# Fitting a nanobody to the helical face of a transcriptional regulator

An isoleucine near the start of the target's chain is the landmark of this site. The target is a transcriptional regulator, or possibly one domain of it, and the binder is a nanobody whose CDR1 and CDR3 loops meet over that side chain. All structures and outcomes here are computed predictions of the interface, with nothing measured.

Target: MLKIDAIAFFGSKTKLANVAGVRLASVAAWGELVPEGRAMRLQEASGGELQYDPKVYDEYRKAKRAGRLNNENHH

Starting nanobody: QVQLVESGGGLVQPGGSLRLSCVASGFTSSFASKLYMGWFRQAPGKEREGLSRISIGSSGSTSYSDSVKGRFTISRDNAKNTVYLQMNSLKPEDTAVYYCARGPLDTLGPSEWFYWGQGTQVTVSS

Structure prediction before any mutation:
């Protein structure tokens, strides 16, 4: 689940934070992906429009172990 | 992954025109129609300034900062995954590095934009 898609669906970082059950500062600190532990509640809250795919997180973790991705800090 | 590549920068005389292009590539979103593309600039010693943005969806809605309104025009070609900035009546104060960006929100605030190009230099000098 991409952070950019979740923000676009809920219409603001604040609305996303509320639905995800986190503070706004936590959303700002997220990398490119919504944290895996938050993805299912966001899928439910979106009526299935946002989808959790475990393969997306598996591929991200593989790439991180191989040193192909930065540690969550993208501008 | 996602790439944004600007082109069309260069040296131009005051009162001249340039057209910038930004090609977007890579798979990024099932919600691309809810996203925005925008143009920003940064002059030496200044903060990055939002200039214009366009909705990628069917509306194609646009907005402009007061500093460029009436002189600059944002447009798109969805078939080419490209956005343009037509810059007319260029002034020396338009000299900057110009950036293309993609973001989820209708704003010119740089902090709300997630993907950035490398930038293209525009120099307006006689």

Numbering runs sequentially along each chain and follows no antibody scheme. The landmark, target Ile4, forms a nonpolar patch with Ile7 and Ala8. Around it lie the target's basic Lys3 and Lys13 and its acidic Asp5, Glu32 and Glu49. Each round edits the best design so far, called the incumbent, and only a variant that ranks higher replaces it.

## The helical face and its lysine rim

Round 1 combines K34R in CDR1 with F114E in CDR3. Binder Lys34 grazes target Ala8, while binder Phe114 rests against target Lys3, Ile4, Ile7 and Lys13. Benchmarked against the starting design, the variant ranks higher for predicted binding and becomes the incumbent.

Glu114 keeps the isoleucine contacts and forms salt bridges with Lys3 and Lys13, as binder Glu112 gives up its bridge to Lys13. Arg34 only brushes target Ala8, Phe9 and Glu49. An acid between lysines is a plausible source of the gain, but the edits arrive together and neither can take sole credit.

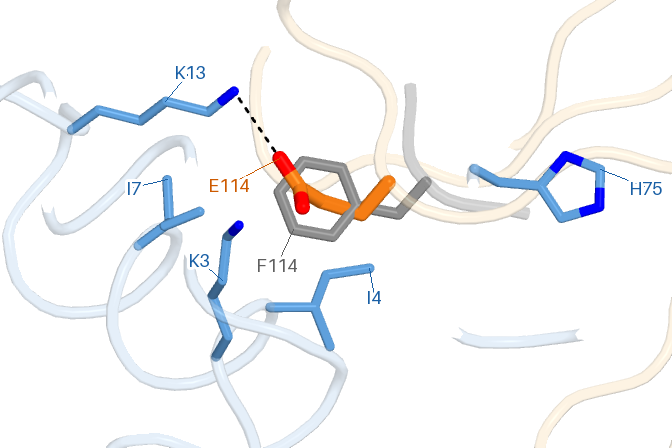
F114E beside target Lys3, Ile4, Ile7 and Lys13, with the old side chain gray, the new one orange and target residues blue. Each close-up shows one of several predicted models, with close polar atoms joined by dashes; the text counts only contacts that most of the models share.

Round 2 tries P104E in CDR3, where the proline covers target Ile4, Ile7 and Ala8. The edit is predicted to be strongly unfavorable for binding. The variant cannot be placed reliably on the target. A charge probably suits this nonpolar patch poorly, and losing the proline ring may also loosen the loop.

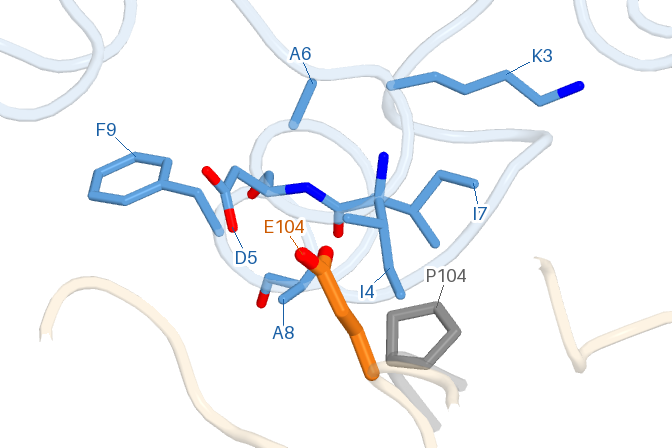
P104E laid onto the incumbent's pose, near target Ile4, Ile7 and Ala8.

Round 3 pairs L35Y in CDR1 with T107S in CDR3. Binder Leu35 leans on target Ile4, and binder Thr107 has no steady partner. Against this target, the variant is modelled as a far worse binder than the incumbent. Its pose is uncertain. Tyrosine may be too large beside Ile4, though its effect cannot be separated from the serine's.

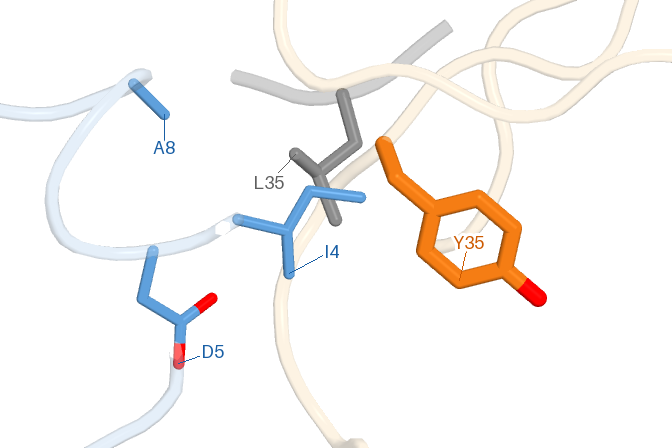
L35Y with target Ile4, Asp5 and Ala8.

Round 4 makes E112W, at a CDR3 glutamate that now only skims target Lys13. Introduced into the binder, it severely compromises predicted affinity. No dependable pose emerges, and so faint an original contact does not explain the loss. The glutamate may support the loop's shape or attract the lysines from a distance.

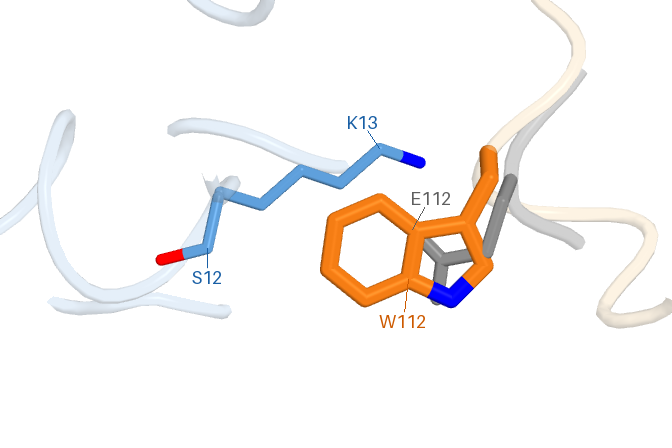
E112W superimposed on the incumbent's pose, with target Ser12 and Lys13.

Round 5 brings F31Y together with P104A. In CDR1, Phe31 nestles among target Asp5, Phe9, Glu49 and Leu50, while binder Pro104 covers the nonpolar patch. The predicted call is little change in binding, so the incumbent stays.

Both new residues keep the old packing partners. Tyr31 adds a hydrogen bond to Glu49, and binder Ser30 gains a backbone hydrogen bond with Asp5. The edits may each be tolerated, or their effects may cancel.

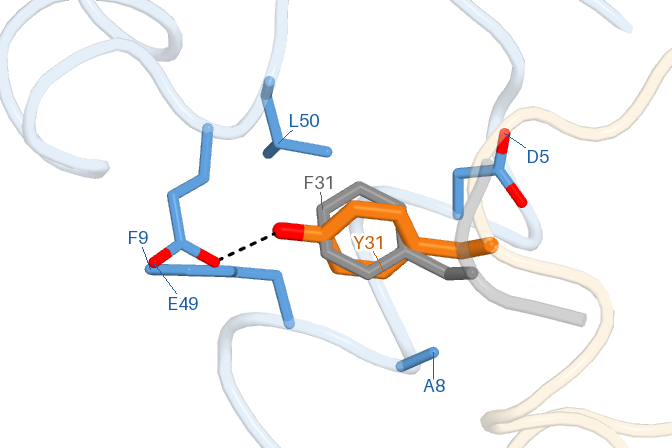
F31Y among target Asp5, Phe9, Glu49 and Leu50.

Round 6 edits CDR3 with L105G and E114L. Binder Leu105 lies over target Ile7, Gly11 and Ser12, and binder Glu114 bridges the target lysines while touching Ile4 and Ile7. Compared with the incumbent, the variant ranks lower for predicted binding. It has no trustworthy pose. Glycine removes a packing side chain and leucine removes a complementary charge, so either could be responsible.

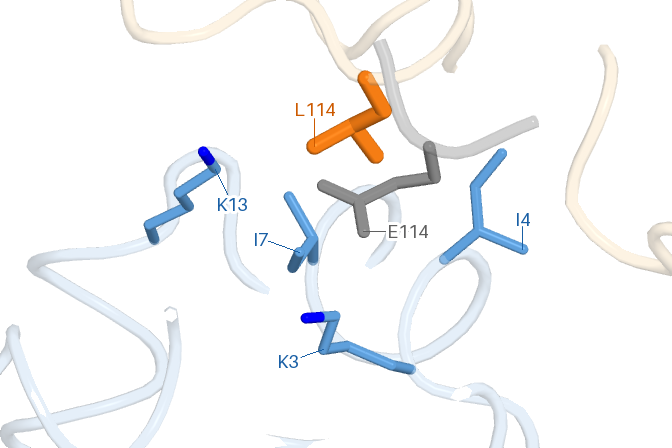
E114L with target Lys3, Ile4, Ile7 and Lys13.

Round 7 tests S111G, at a CDR3 serine that makes a backbone hydrogen bond with target Lys13. The edit is computed to be unfavorable for binding. The bond survives, so the contacts offer no explanation. Glycine may make the loop more flexible and costlier to hold in place.

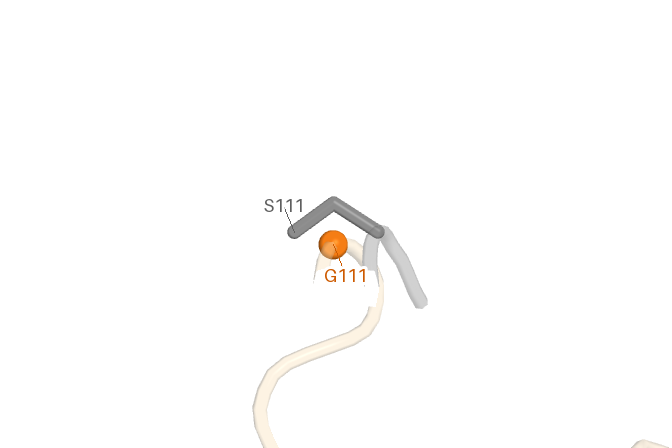
S111G, with no target residue close enough to be drawn.

## CDR1 along target Asp5 and Glu49

Round 8 introduces R34Y, where the binder's arginine lightly touches target Ala8, Phe9 and Glu49. The variant is predicted to be a much poorer binder than the incumbent. Its placement is unresolved. A rigid ring may fit badly where a flexible, positive chain can approach Glu49.

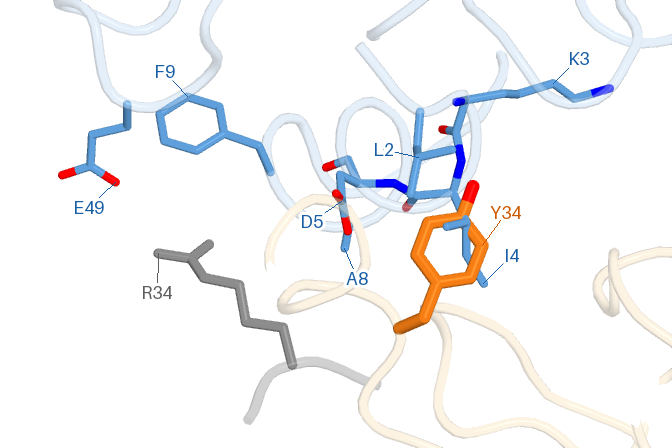
R34Y laid onto the incumbent's pose, near target Ala8, Phe9 and Glu49.

Round 9 makes S29V, at a CDR1 serine that hydrogen bonds to target Asp5. With this edit in the binder, expected affinity falls. The pose is too uncertain to read, but valine has no hydroxyl to offer the aspartate, which is a likely cause.

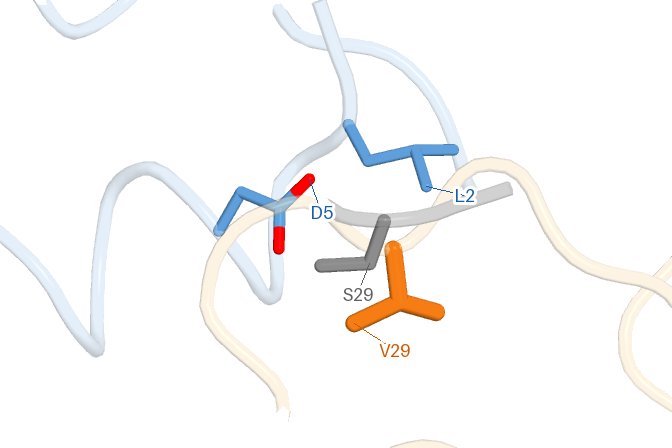
S29V beside target Leu2 and Asp5.

Round 10 tries L35H, replacing the binder leucine that rests on target Ile4. The prediction is enhanced binding, and this variant becomes the incumbent. His35 retains the Ile4 contact and adds a hydrogen bond to target Asp5. Its compact polar ring seems to suit the boundary between nonpolar and acidic surface, where the longer tyrosine of round 3 may not fit.

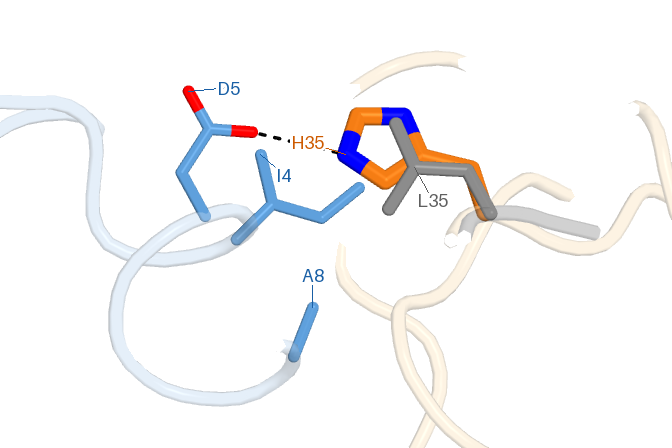
L35H with target Ile4, Asp5 and Ala8.

Round 11 tests F31K, exchanging the binder ring seated against target Asp5, Phe9, Glu49 and Leu50. Set against the incumbent, the variant ranks lower for modelled binding. Lys31 touches Asp5 and hydrogen bonds to the Glu49 backbone, but loses Phe9 and Leu50. Despite the nearby acids, this position appears to need nonpolar packing more than positive charge.

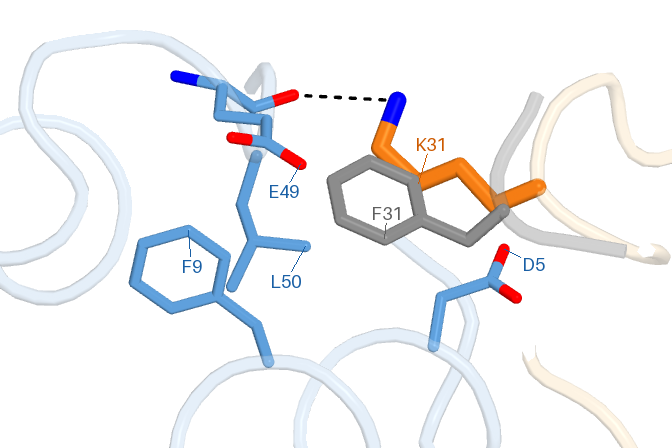
F31K among target Asp5, Phe9, Glu49 and Leu50.

Round 12 makes R34I. In the current incumbent, binder Arg34 forms a salt bridge with target Glu49. The edit is predicted to be unfavorable for binding. Ile34 settles against target Ala8, a small nonpolar contact that probably does not repay the lost charge pairing.

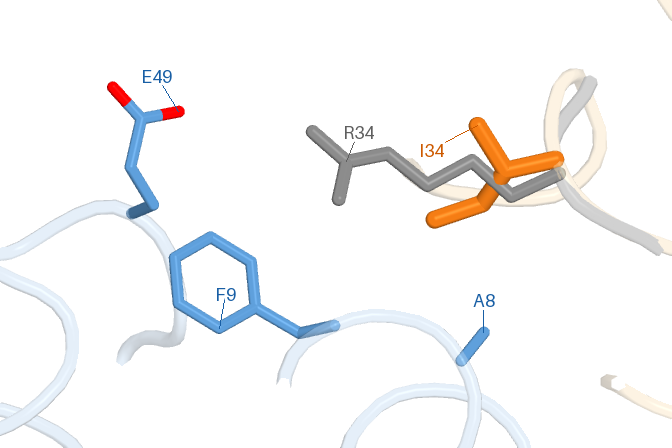
R34I with target Ala8, Phe9 and Glu49.

## CDR3 beside target Glu32

Round 13 introduces Y115R. The binder's tyrosine lies against target Ile4 and Glu32 and hydrogen bonds to the latter. For this target, the variant is a worse predicted binder than the incumbent. Arg115 keeps touching Glu32 and forms a salt bridge with it, and binder Gln1 gains a backbone hydrogen bond to the same residue. The Ile4 contact disappears, however, which suggests that covering it matters more than the added charge pair.

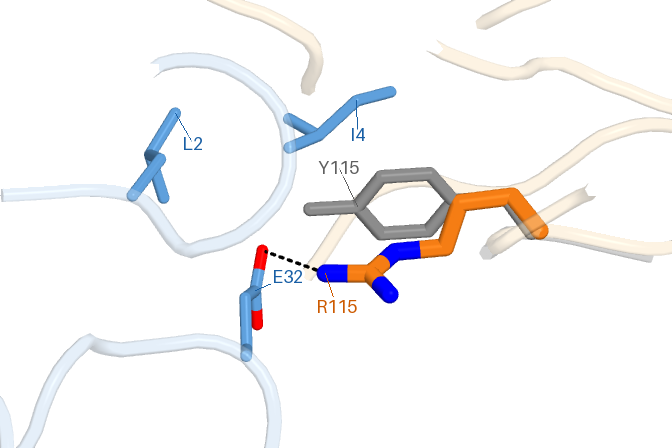
Y115R near target Leu2, Ile4 and Glu32.

Round 14 tries Y115N at the same tyrosine spanning target Ile4 and Glu32. Placed in the binder, it compromises computed affinity. Asn115 scarcely reaches Glu32, and the pose shifts. Binder Arg102 now meets target Ile4, and binder Glu112 meets target Ser12 and the Lys13 backbone. Meanwhile, binder Ser29 loses its bond to target Asp5, and binder Phe31 leaves Asp5 and Phe9. The tyrosine ring may therefore help orient the whole nanobody.

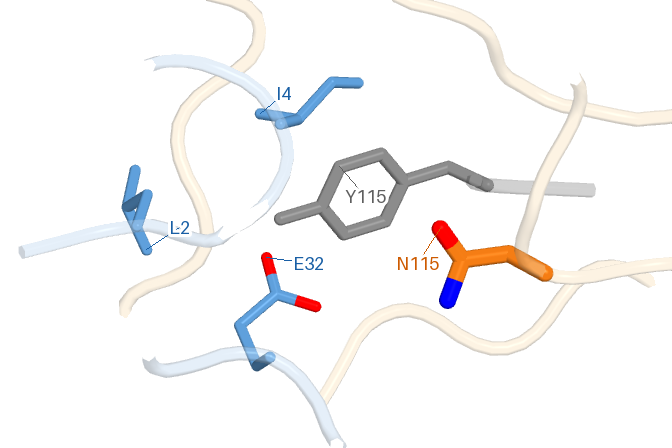
Y115N near target Leu2, Ile4 and Glu32.

## From the Glu49 loop across the helical face

Round 15 makes S30R, at a CDR1 serine with no stable target contact. The predicted call is stronger binding, and the edit is carried forward. Arg30 lies along target Glu49, forming a salt bridge to its side chain and a hydrogen bond to its backbone. Binder Arg34 gives up its own bridge to Glu49, and binder Glu114 gains packing against target Lys3. Position 30 seems the better place from which to engage this acid.

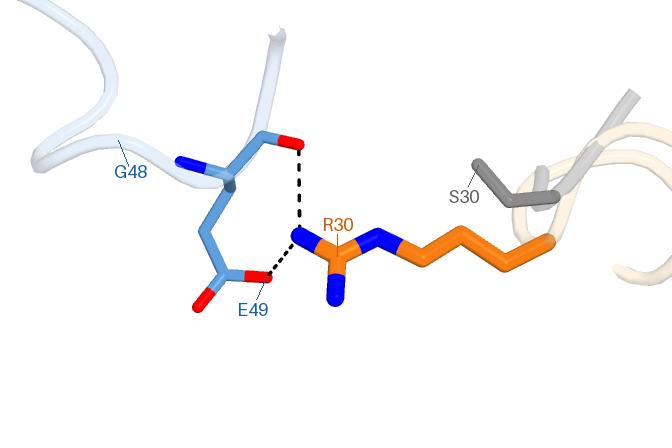
S30R beside target Gly48 and Glu49.

Round 16 combines R34M with E114D. Binder Arg34 now just brushes target Ala8 and Phe9, while binder Glu114 contacts target Lys3 and Ile4 and bridges Lys3 and Lys13. Benchmarked against the incumbent, the variant ranks lower for predicted binding.

Met34 rests on Ala8, but Asp114 makes only glancing contacts. Binder Glu112 regains its bridge to Lys13, and binder Leu105 loses target Gly11. Aspartate keeps the charge but is one carbon shorter, so reach is a likely problem, although the methionine may contribute.

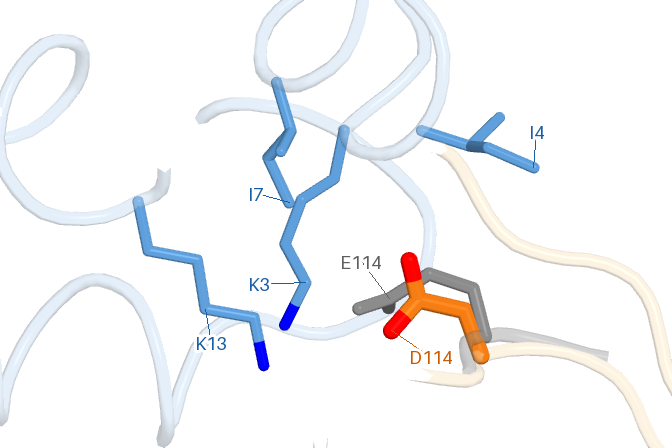
E114D with target Lys3, Ile4, Ile7 and Lys13.

Round 17 pairs R34L with R102V in CDR3. Binder Arg34 grazes target Ala8 and Phe9, and binder Arg102 grazes target Ile4. Together the edits are predicted to be highly unfavorable for binding. No reliable pose results, and the slight original contacts do not account for the drop. One or both arginines may help shape the loops.

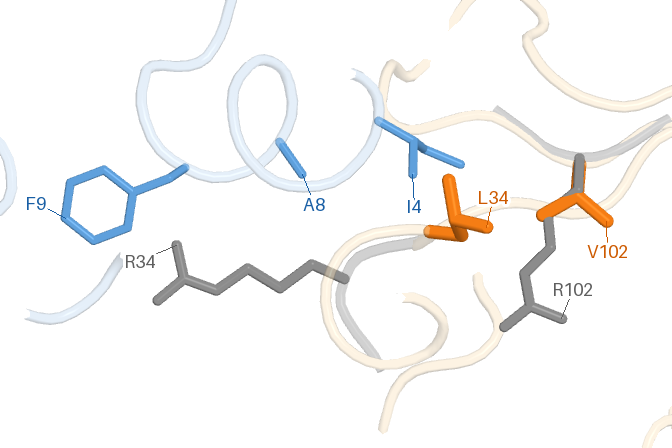
R34L and R102V laid onto the incumbent's pose, with target Ile4, Ala8 and Phe9.

Round 18 tests F31Y alone, at the binder phenylalanine contacting target Asp5, Phe9, Glu49 and Leu50. The variant is expected to bind the target less well than the incumbent. Tyr31 hydrogen bonds to the Glu49 backbone but loses Phe9, and binder Arg30 stops packing against Glu49. The hydroxyl may compete with that arginine, which is absent in the neutral round 5, though that variant also differs at positions 35 and 104.

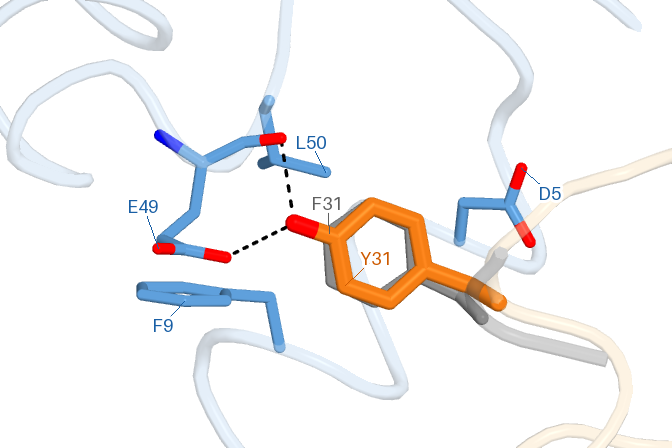
F31Y with target Asp5, Phe9, Glu49 and Leu50.

## The whole interface

The best design is the round 15 variant, carrying S30R, K34R, L35H and F114E. It ranks far above the start for predicted binding, and its interface is modelled with moderate confidence.

Final nanobody: QVQLVESGGGLVQPGGSLRLSCVASGFTSRFASRHYMGWFRQAPGKEREGLSRISIGSSGSTSYSDSVKGRFTISRDNAKNTVYLQMNSLKPEDTAVYYCARGPLDTLGPSEWEYWGQGTQVTVSS

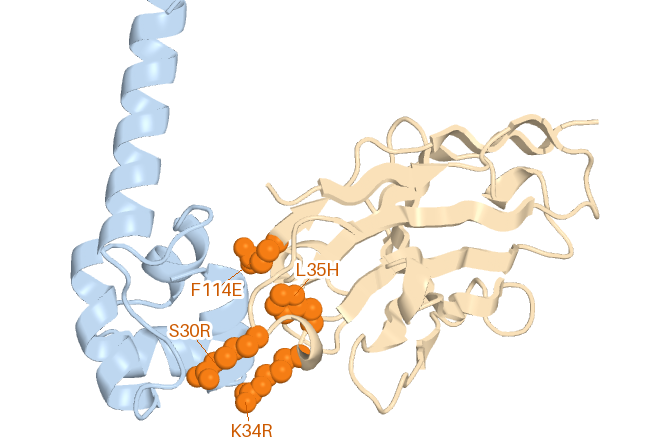
The final complex, with the target pale blue, the binder pale orange and side chains that differ from the start as orange spheres.

The predictions favor a binder that covers the target's nonpolar surface. Binder Pro104 and Leu105 serve the patch around target Ile7, binder Phe31 reaches target Phe9 and Leu50, and binder Tyr115 spans target Ile4 and Glu32. Around that core, they favor polar side chains with the right reach: Ser29 and His35 for target Asp5, Arg30 for target Glu49, and Glu114 between target Lys3 and Lys13.

They also favor keeping binder Arg34, Ser111 and Glu112, and possibly Arg102, even though these side chains show little direct contact. They disfavor a charge in place of packing at positions 31, 104 and 115, aromatic bulk at 34 and 112, and probably a shorter acid at 114. On this target, an added hydrogen bond or salt bridge looks most useful when the existing nonpolar contacts stay in place.